# Minibinder design against a Flavobacteriaceae ferredoxin subunit

The target is the ferredoxin subunit of a nitrite reductase or ring-hydroxylating dioxygenase from Flavobacteriaceae.

Target sequence: MKKIFSLLTIVLFISCAKSDIDRNPYLSEASFSKSLNLNLPLYYNLTVPGNAVYIGDDDAGIKGIIVINRGFNNFLAWEASCPNHAPSDCSTMQVTGGVYCTCNCEGYEYNLYTGNVVSESDEDGGANYTLLYYQTYFSGNTLTISN

Starting minibinder: SRAARRRLLYMQLTNAINKKRQGMPVSPEEKAEVARILAEARRLAALDGHNDPEVLEVFDLAEEVIQ

Predicted complex (target, then binder):
Amino acid sequence: MKKIFSLLTIVLFISCAKSDIDRNPYLSEASFSKSLNLNLPLYYNLTVPGNAVYIGDDDAGIKGIIVINRGFNNFLAWEASCPNHAPSDCSTMQVTGGVYCTCNCEGYEYNLYTGNVVSESDEDGGANYTLLYYQTYFSGNTLTISN
Amino acid sequence: SRAARRRLLYMQLTNAINKKRQGMPVSPEEKAEVARILAEARRLAALDGHNDPEVLEVFDLAEEVIQ
């Protein structure tokens, strides 16, 4: 009976060590916190379900943040740098209609509700990674986005 | 109502502002449309005394889109 307790203790210690491995091989993440007051006119579009807003502030992600309202105060925040190549002048993704964004480098398209690739013409399979998410917390009229 | 109309115009202005911020080109036709929306938004804001710094910021950013 004593040997079983010893083995269980060793397993618990192993689970405490976690390496910081980037979630995406192209994107070097940094810590940040950004708070948006949705009562301000600049952010009114976030109060409408199905709307997405680009946040291009210098300390917001790598190339900025794309935020989408999925309804019922359910917000998602995505890195605006395309997840399928290194950041470059063309890699800031653009909200191109409804709930989609597009990388102008290769023309990859992503669904902002899911983060999934939505490319019909990708013959070489170059879009292997989904959108990089950031944490969101919504309380009162403030949406906080962090990494 | 007039307040609801102002809010819709502000949302249209901020859509154009965010498009420019993403580095998307803004055509002369789009600039003309933003100018019409901005003129109406300024007019309605003046009628209602809606001159908060945050509203004026949206107007200033919309002017940059038109440039």

All structures and binding effects described here are computed predictions, not measurements.

## Trial 1

With G23→S, the binder is predicted to bind much more weakly than the starting design, which serves as the reference. G23 sits in a binder loop and only grazes target Q94, and the serine variant cannot be placed reliably on the target. So faint a contact explains little, but the loop may need a backbone shape that glycine adopts more easily.

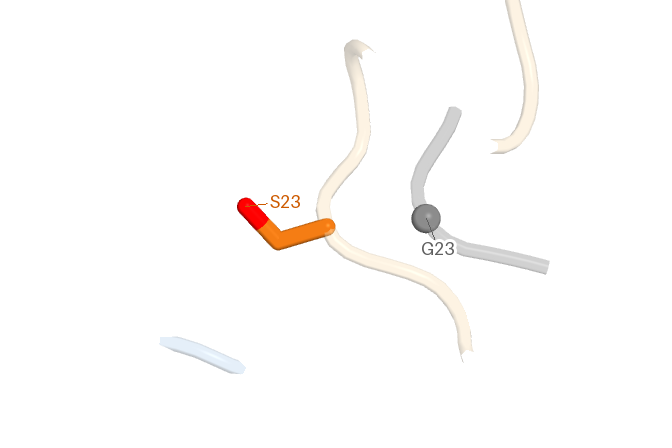
G23→S, with no target residue near enough to draw; close-ups show old side chains in gray, new ones in orange and target residues in blue. These views use one predicted model apiece and draw its polar contacts as dashes; the text counts only contacts that most of the models share.

## Trial 2

N15→V/Q22→T/M24→S is predicted to bind more weakly than the reference. On binder helix 1, N15 hydrogen-bonds to target N45, while Q22 rests against target Y54 and Q94 and bonds to the backbone of V95. Binder loop residue M24 also meets Q94. The variant's position is uncertain. Valine cannot make a side-chain hydrogen bond and serine offers less surface than methionine, but the changes cannot be judged separately.

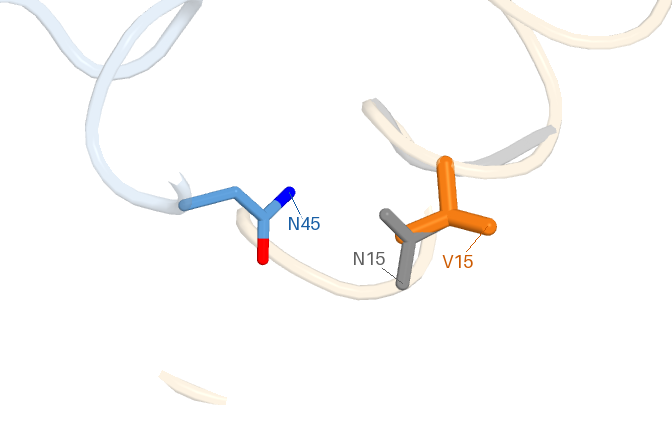
N15→V beside target N45, with the variant overlaid on the earlier design's pose.

## Trial 3

The combination T14→V/K20→Q/Q22→R, all in helix 1, is predicted to bind far more weakly. Binder T14 lies against target L42 and hydrogen-bonds to N45, whereas binder K20 has no consistent partner. No dependable complex emerges for the variant. Losing the threonine hydroxyl could matter, as could fitting a long, charged arginine beside target Y54 and Q94.

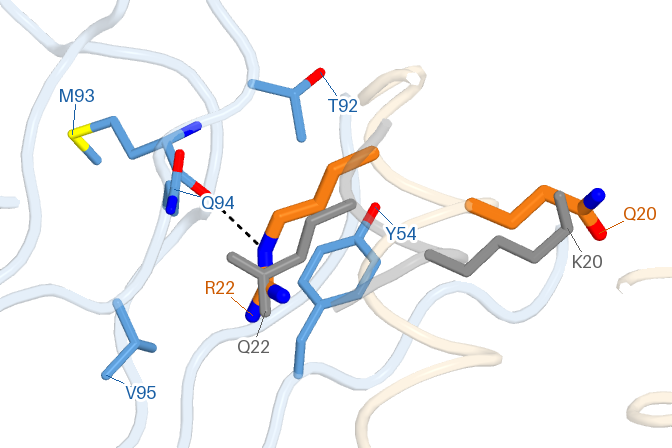
Q22→R and K20→Q, shown with target Y54, T92, M93, Q94 and V95.

## Trial 4

Y10→F gives a binder predicted to bind much more weakly. In the reference, this helix 1 tyrosine leans on target P41 and Y44. Phenylalanine keeps the ring, yet the binding arrangement becomes uncertain. This suggests that the hydroxyl matters, although the contacts show no hydrogen bond to the target that would explain why.

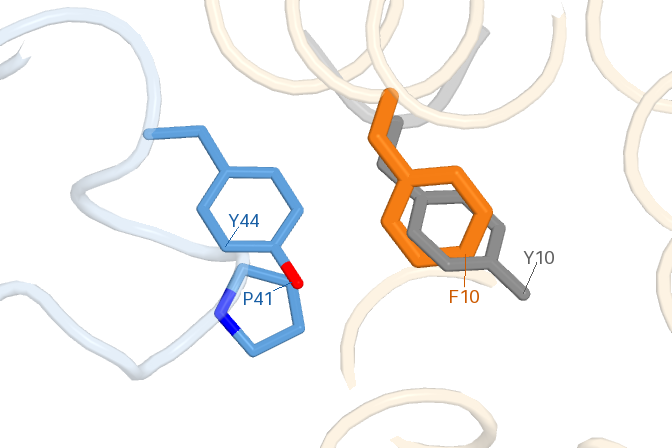
Y10→F next to target P41 and Y44.

## Trial 5

After R7→M/V58→L/L61→V, the design is predicted to bind far more weakly. R7, on binder helix 1, lies along target Y44 and hydrogen-bonds to T47. On binder helix 3, V58 meets target P41 and L42, and L61 brushes L42. The variant has no well-defined placement. Methionine cannot replace arginine's hydrogen bond, though reshaping the nonpolar face of helix 3 may also contribute.

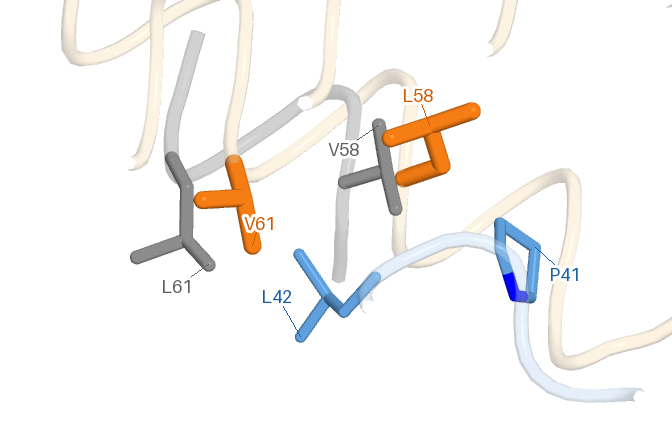
V58→L and L61→V near target P41 and L42.

## Trial 6

T14→W is predicted to bind much more weakly than the reference. A small side chain that touches target L42 and bonds to N45 gives way to a bulky indole, and the binder no longer settles in a clear position. The likely reading is that this part of helix 1 lies too close to the target to accommodate tryptophan.

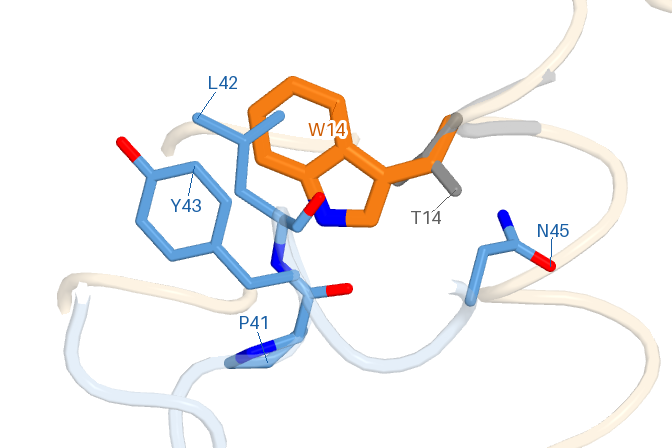
T14→W superimposed on the earlier design's pose, among target P41, L42, Y43 and N45.

## Trial 7

With Y10→I/T14→F/E54→W, the binder is predicted to bind far more weakly. Originally, binder Y10 contacts target P41 and Y44, binder T14 contacts L42 and N45, and E54 on helix 3 rests against target L40. The new contacts cannot be read reliably. Crowding at position 14 would agree with trial 6, but the lost ring at 10 and added bulk at 54 are also candidates.

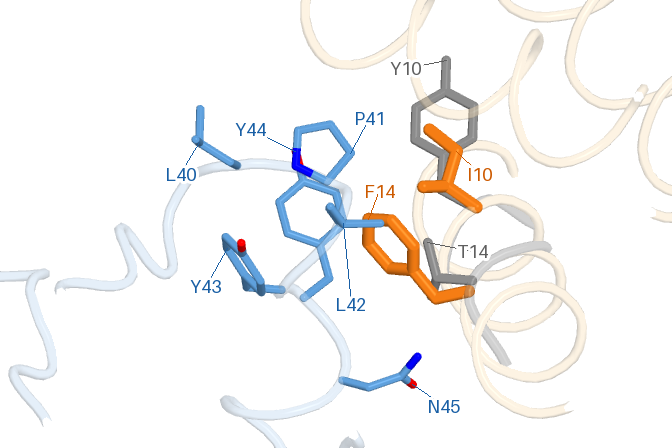
T14→F and Y10→I overlaid on the earlier design's pose, with target L40, P41, L42, Y43, Y44 and N45.

## Trial 8

The V58→K variant is predicted to bind more weakly. Valine on helix 3 faces the nonpolar target pair P41 and L42, and with lysine the complex is poorly defined. Placing a charge against a patch that cannot compensate for its lost water is a plausible cost. The starting design remains the reference.

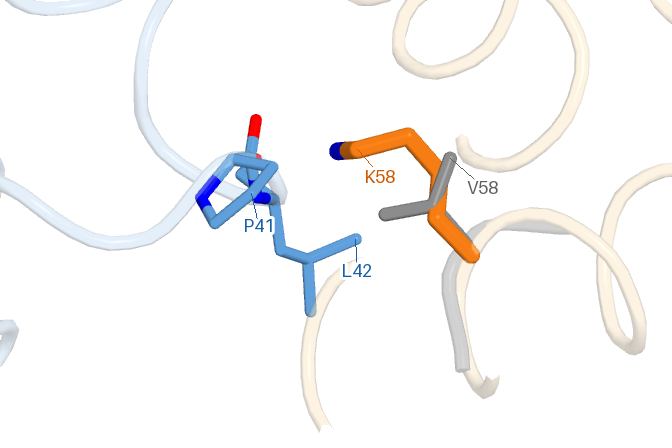
V58→K by target P41 and L42, with the variant set onto the earlier design's pose.

## Trial 9

N15→R is predicted to bind more tightly and becomes the reference. Both asparagine and arginine at this helix 1 position hydrogen-bond to target N45, so the contacts alone do not explain the gain. Arginine's longer reach may allow better bond geometry, and it is generally more favorable in a helix than asparagine.

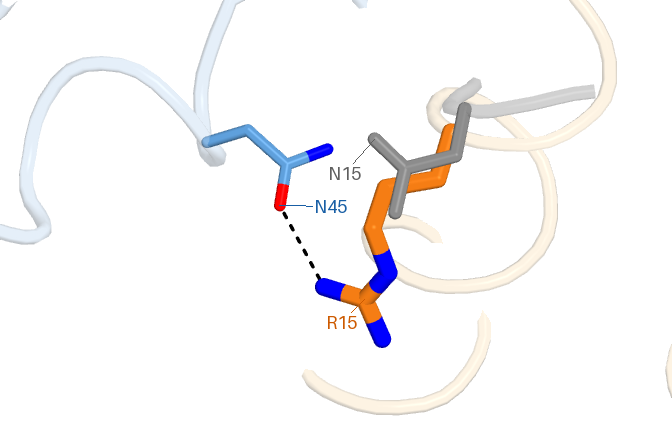
N15→R alongside target N45.

## Trial 10

Adding V58→F to the R15 reference gives a design predicted to bind much more weakly. Binder V58 here contacts target P41, and phenylalanine extends that contact to L42, but helix 1 rearranges its interactions. Binder T14 and R15 lose their hydrogen bonds to target N45, and binder Y10 leaves target Y44. Instead, binder R7 bonds to Y44 and T14 to the backbone of P41. The ring seems to fit in this setting only by displacing useful contacts.

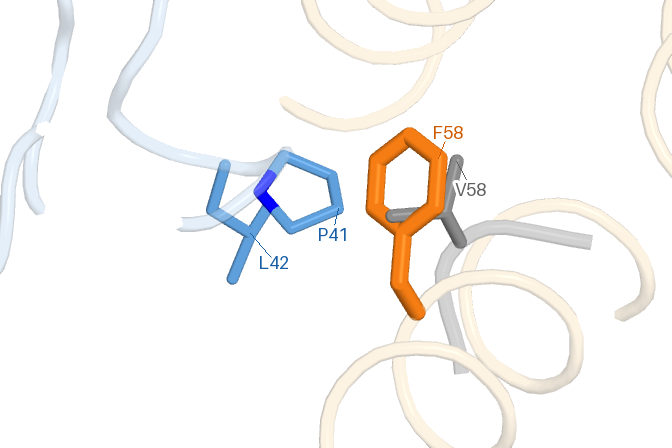
V58→F with target P41 and L42.

## Trial 11

G23→S, now made on the R15 reference, is predicted to bind more weakly. Serine skims target Q94 just as glycine does, so the interface offers no explanation. A loss in both backgrounds supports the idea that the binder loop itself prefers glycine.

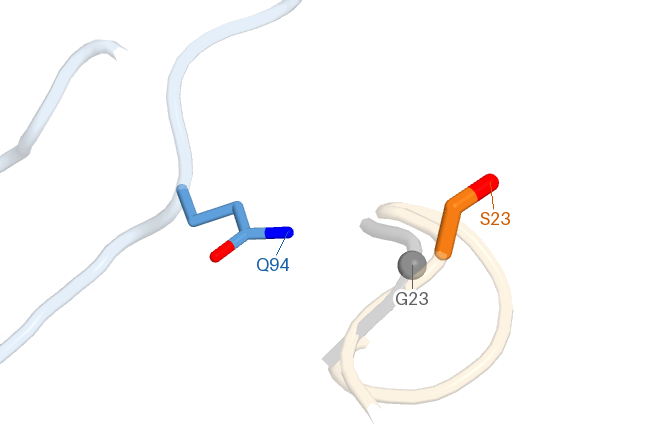
G23→S near target Q94.

## Trial 12

N18→Q/M24→R/S27→T is predicted to bind more weakly than the reference. On binder helix 1, N18 only brushes target V53 and Y54, whereas the longer glutamine lies against Y54 and hydrogen-bonds to its backbone. In the binder loop, R24 keeps methionine's contact with target Q94, and position 27 engages the target neither before nor after. The contacts give no clear reason for the loss.

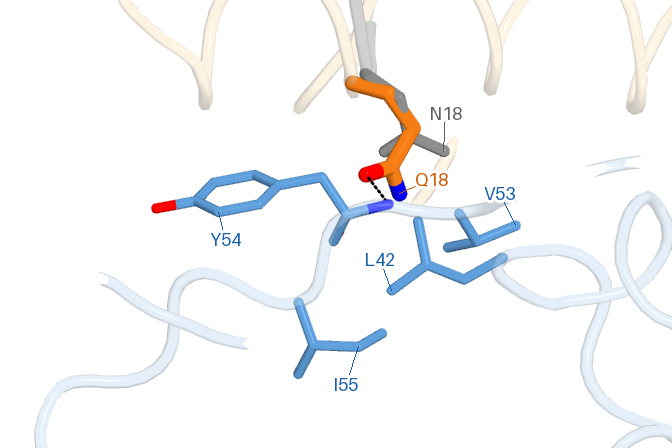
N18→Q among target L42, V53, Y54 and I55.

## Trial 13

With N18→Q alone, the binder is predicted to bind about as tightly as the reference, and the change is not kept. Glutamine again bonds to the backbone of target Y54, this time resting against V53. The bond may only repay the cost of ordering and dehydrating a flexible side chain. By inference, the loss in trial 12 involves one or both loop changes.

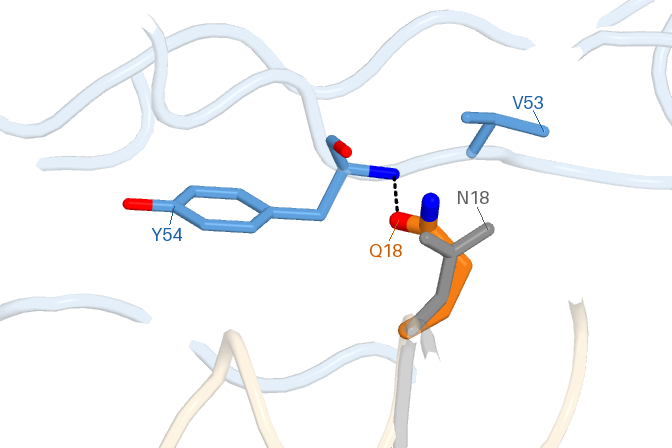
N18→Q beside target V53 and Y54.

## Trial 14

A4→E/T14→A/V58→F is predicted to bind much more tightly, and all three changes join R15 in the reference. Binder position 4 makes no lasting target contact as either residue. A14 gives up threonine's hydrogen bond to target N45 but stays against L42, while F58 covers both target P41 and L42. Binder I17 now also reaches L42, and binder Q22 loses a backbone hydrogen bond to target Q94.

Since V58→F alone is strongly unfavorable in trial 10, its effect appears to depend on its companions. Shrinking residue 14 plausibly lets the ring and helix 1 close around L42 together. Neither T14→A nor A4→E is tested alone, so the credit belongs to the combination.

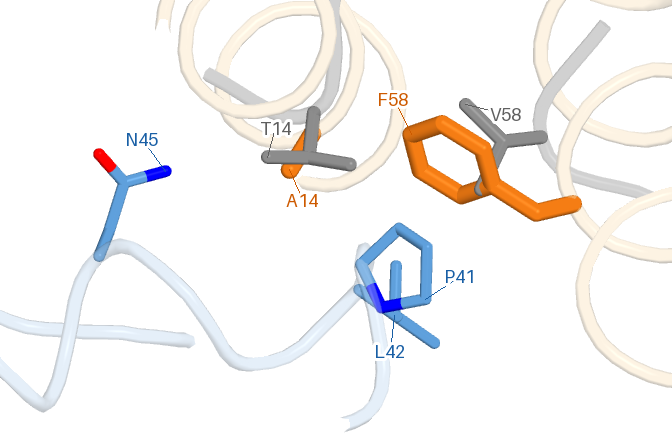
T14→A and V58→F with target P41, L42 and N45.

## Trial 15

Q22→T yields a design predicted to bind more tightly, and it is carried forward. Threonine keeps the contacts with target Y54 and Q94, trading glutamine's hydrogen bond to the V95 backbone for one to Q94. Binder N18 also comes to rest against Y54. A shorter polar side chain may let this end of helix 1 sit closer. The same change is part of the unfavorable set in trial 2, a reminder that a group's result need not hold for each member.

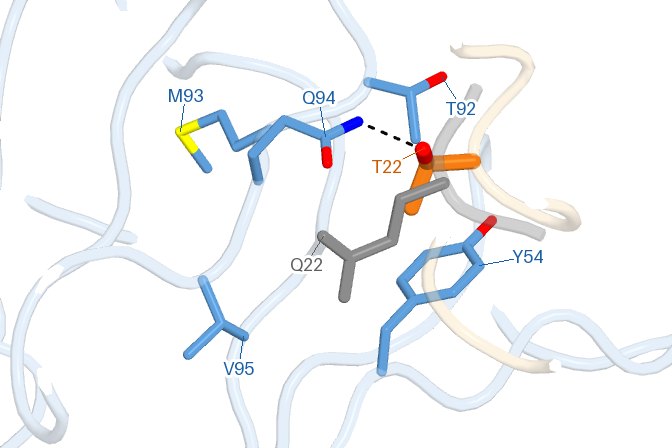
Q22→T, shown with target Y54, T92, M93, Q94 and V95.

## Trial 16

With A14→V/M24→R/L61→Q, the binder is predicted to bind far more weakly. In the reference, binder A14 sits against target L42, binder L61 grazes the same leucine, and loop residue M24 meets target Q94. The variant finds no trustworthy placement. Extra bulk at 14, a charge at 24 or a polar group at 61 could each be responsible.

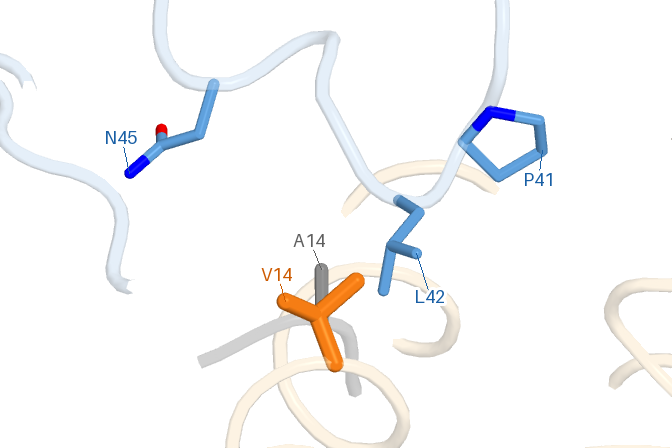
A14→V near target P41, L42 and N45.

## Trial 17

A14→V on its own is predicted to bind much more weakly. Valine still touches target L42, but contacts along helix 1 disappear: binder R7 loses its hydrogen bond to target T47, Y10 its contact with target Y44, and M11 its backbone hydrogen bond to target N45. The branched side chain probably wedges the helix away. This change could account for trial 16 by itself, though that does not clear the other two.

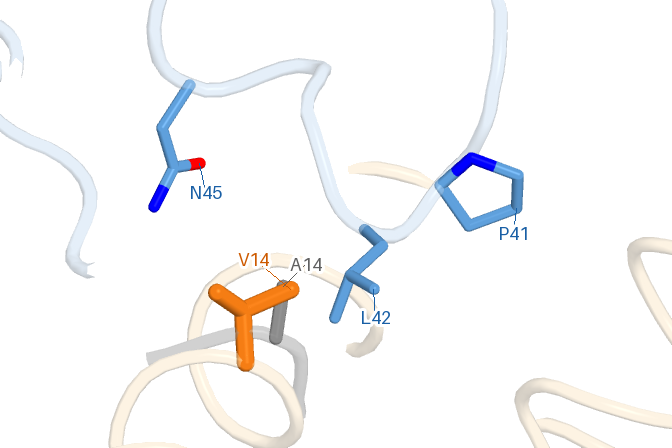
A14→V with target P41, L42 and N45.

## Trial 18

The K19→H variant is predicted to bind about as tightly as the reference, which keeps lysine. Either side chain at this helix 1 position makes only glancing contact with target Q94. The site appears peripheral enough to tolerate swapping a flexible, charged chain for a small ring.

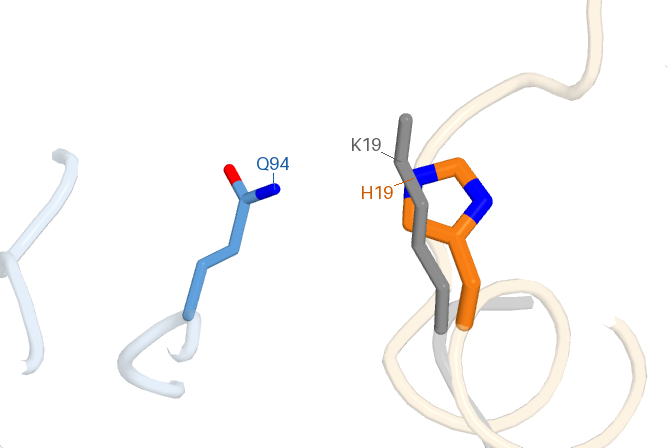
K19→H beside target Q94.

## Trial 19

R15→Q/R21→K/F58→M is predicted to bind far more weakly. Binder Q15 only skims target N45, losing arginine's hydrogen bond. K21, also on helix 1, preserves the contact with target Y54 and the salt bridge to D57, and binder M58 still meets target P41 and L42. Elsewhere, binder N18 slips off Y54. The missing bond and the loss of a rigid ring at 58 are reasonable suspects, but no change is isolated.

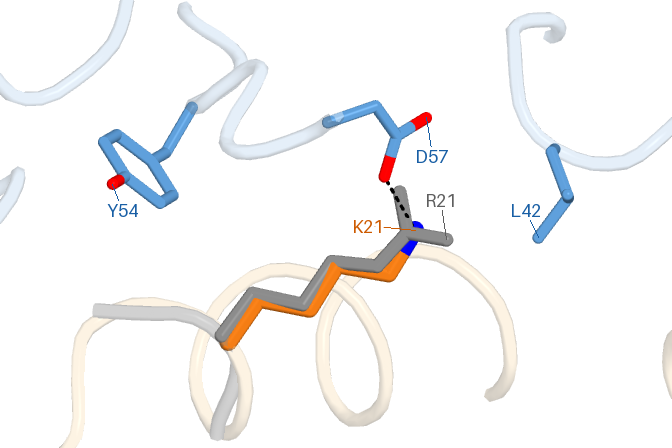
R21→K with target L42, Y54 and D57.

## The final design and what the target favors

The best design is the reference from trial 15. It carries A4→E/T14→A/N15→R/Q22→T/V58→F and is predicted to bind much more tightly than the starting design, with a confidently modelled interface.

Final sequence: SRAERRRLLYMQLARAINKKRTGMPVSPEEKAEVARILAEARRLAALDGHNDPEVLEFFDLAEEVIQ

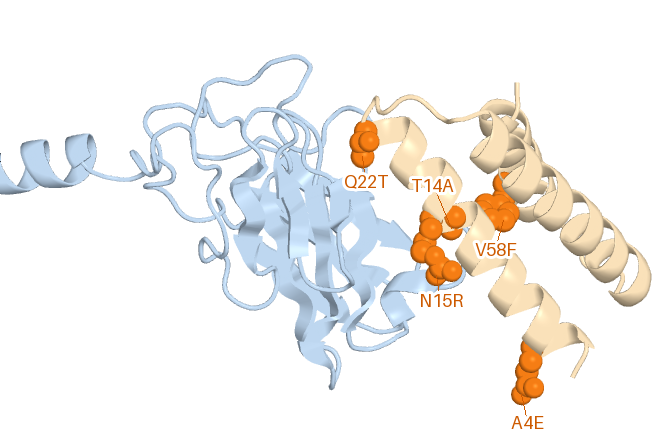
The whole final complex, with the target in pale blue, the binder in pale orange and side chains that differ from the start as orange spheres.

The predictions favor a close nonpolar fit around target P41 and L42. Binder A14, I17 and F58 supply it, with E54 alongside at target L40. Size matters jointly here: phenylalanine at 58 is favored in the design with alanine at 14, but not in the one with threonine.

Along helix 1, the favored design keeps R7, Y10 and M11 against target Y44, with R7 also bonding to target T47. The predictions prefer tyrosine to phenylalanine at 10, and arginine to asparagine at 15 as the partner for target N45. Near target Y54 and Q94, they favor a short hydrogen-bonding threonine at binder position 22. Binder N18, R21 and M24 surround it, and the positive charge of R21 pairs with target D57.

The predictions argue against valine or larger residues at binder position 14, lysine at 58 and serine in place of the loop glycine at 23. They also give little reason to add a local contact when it costs helix 1 its hold on target Y44 and N45.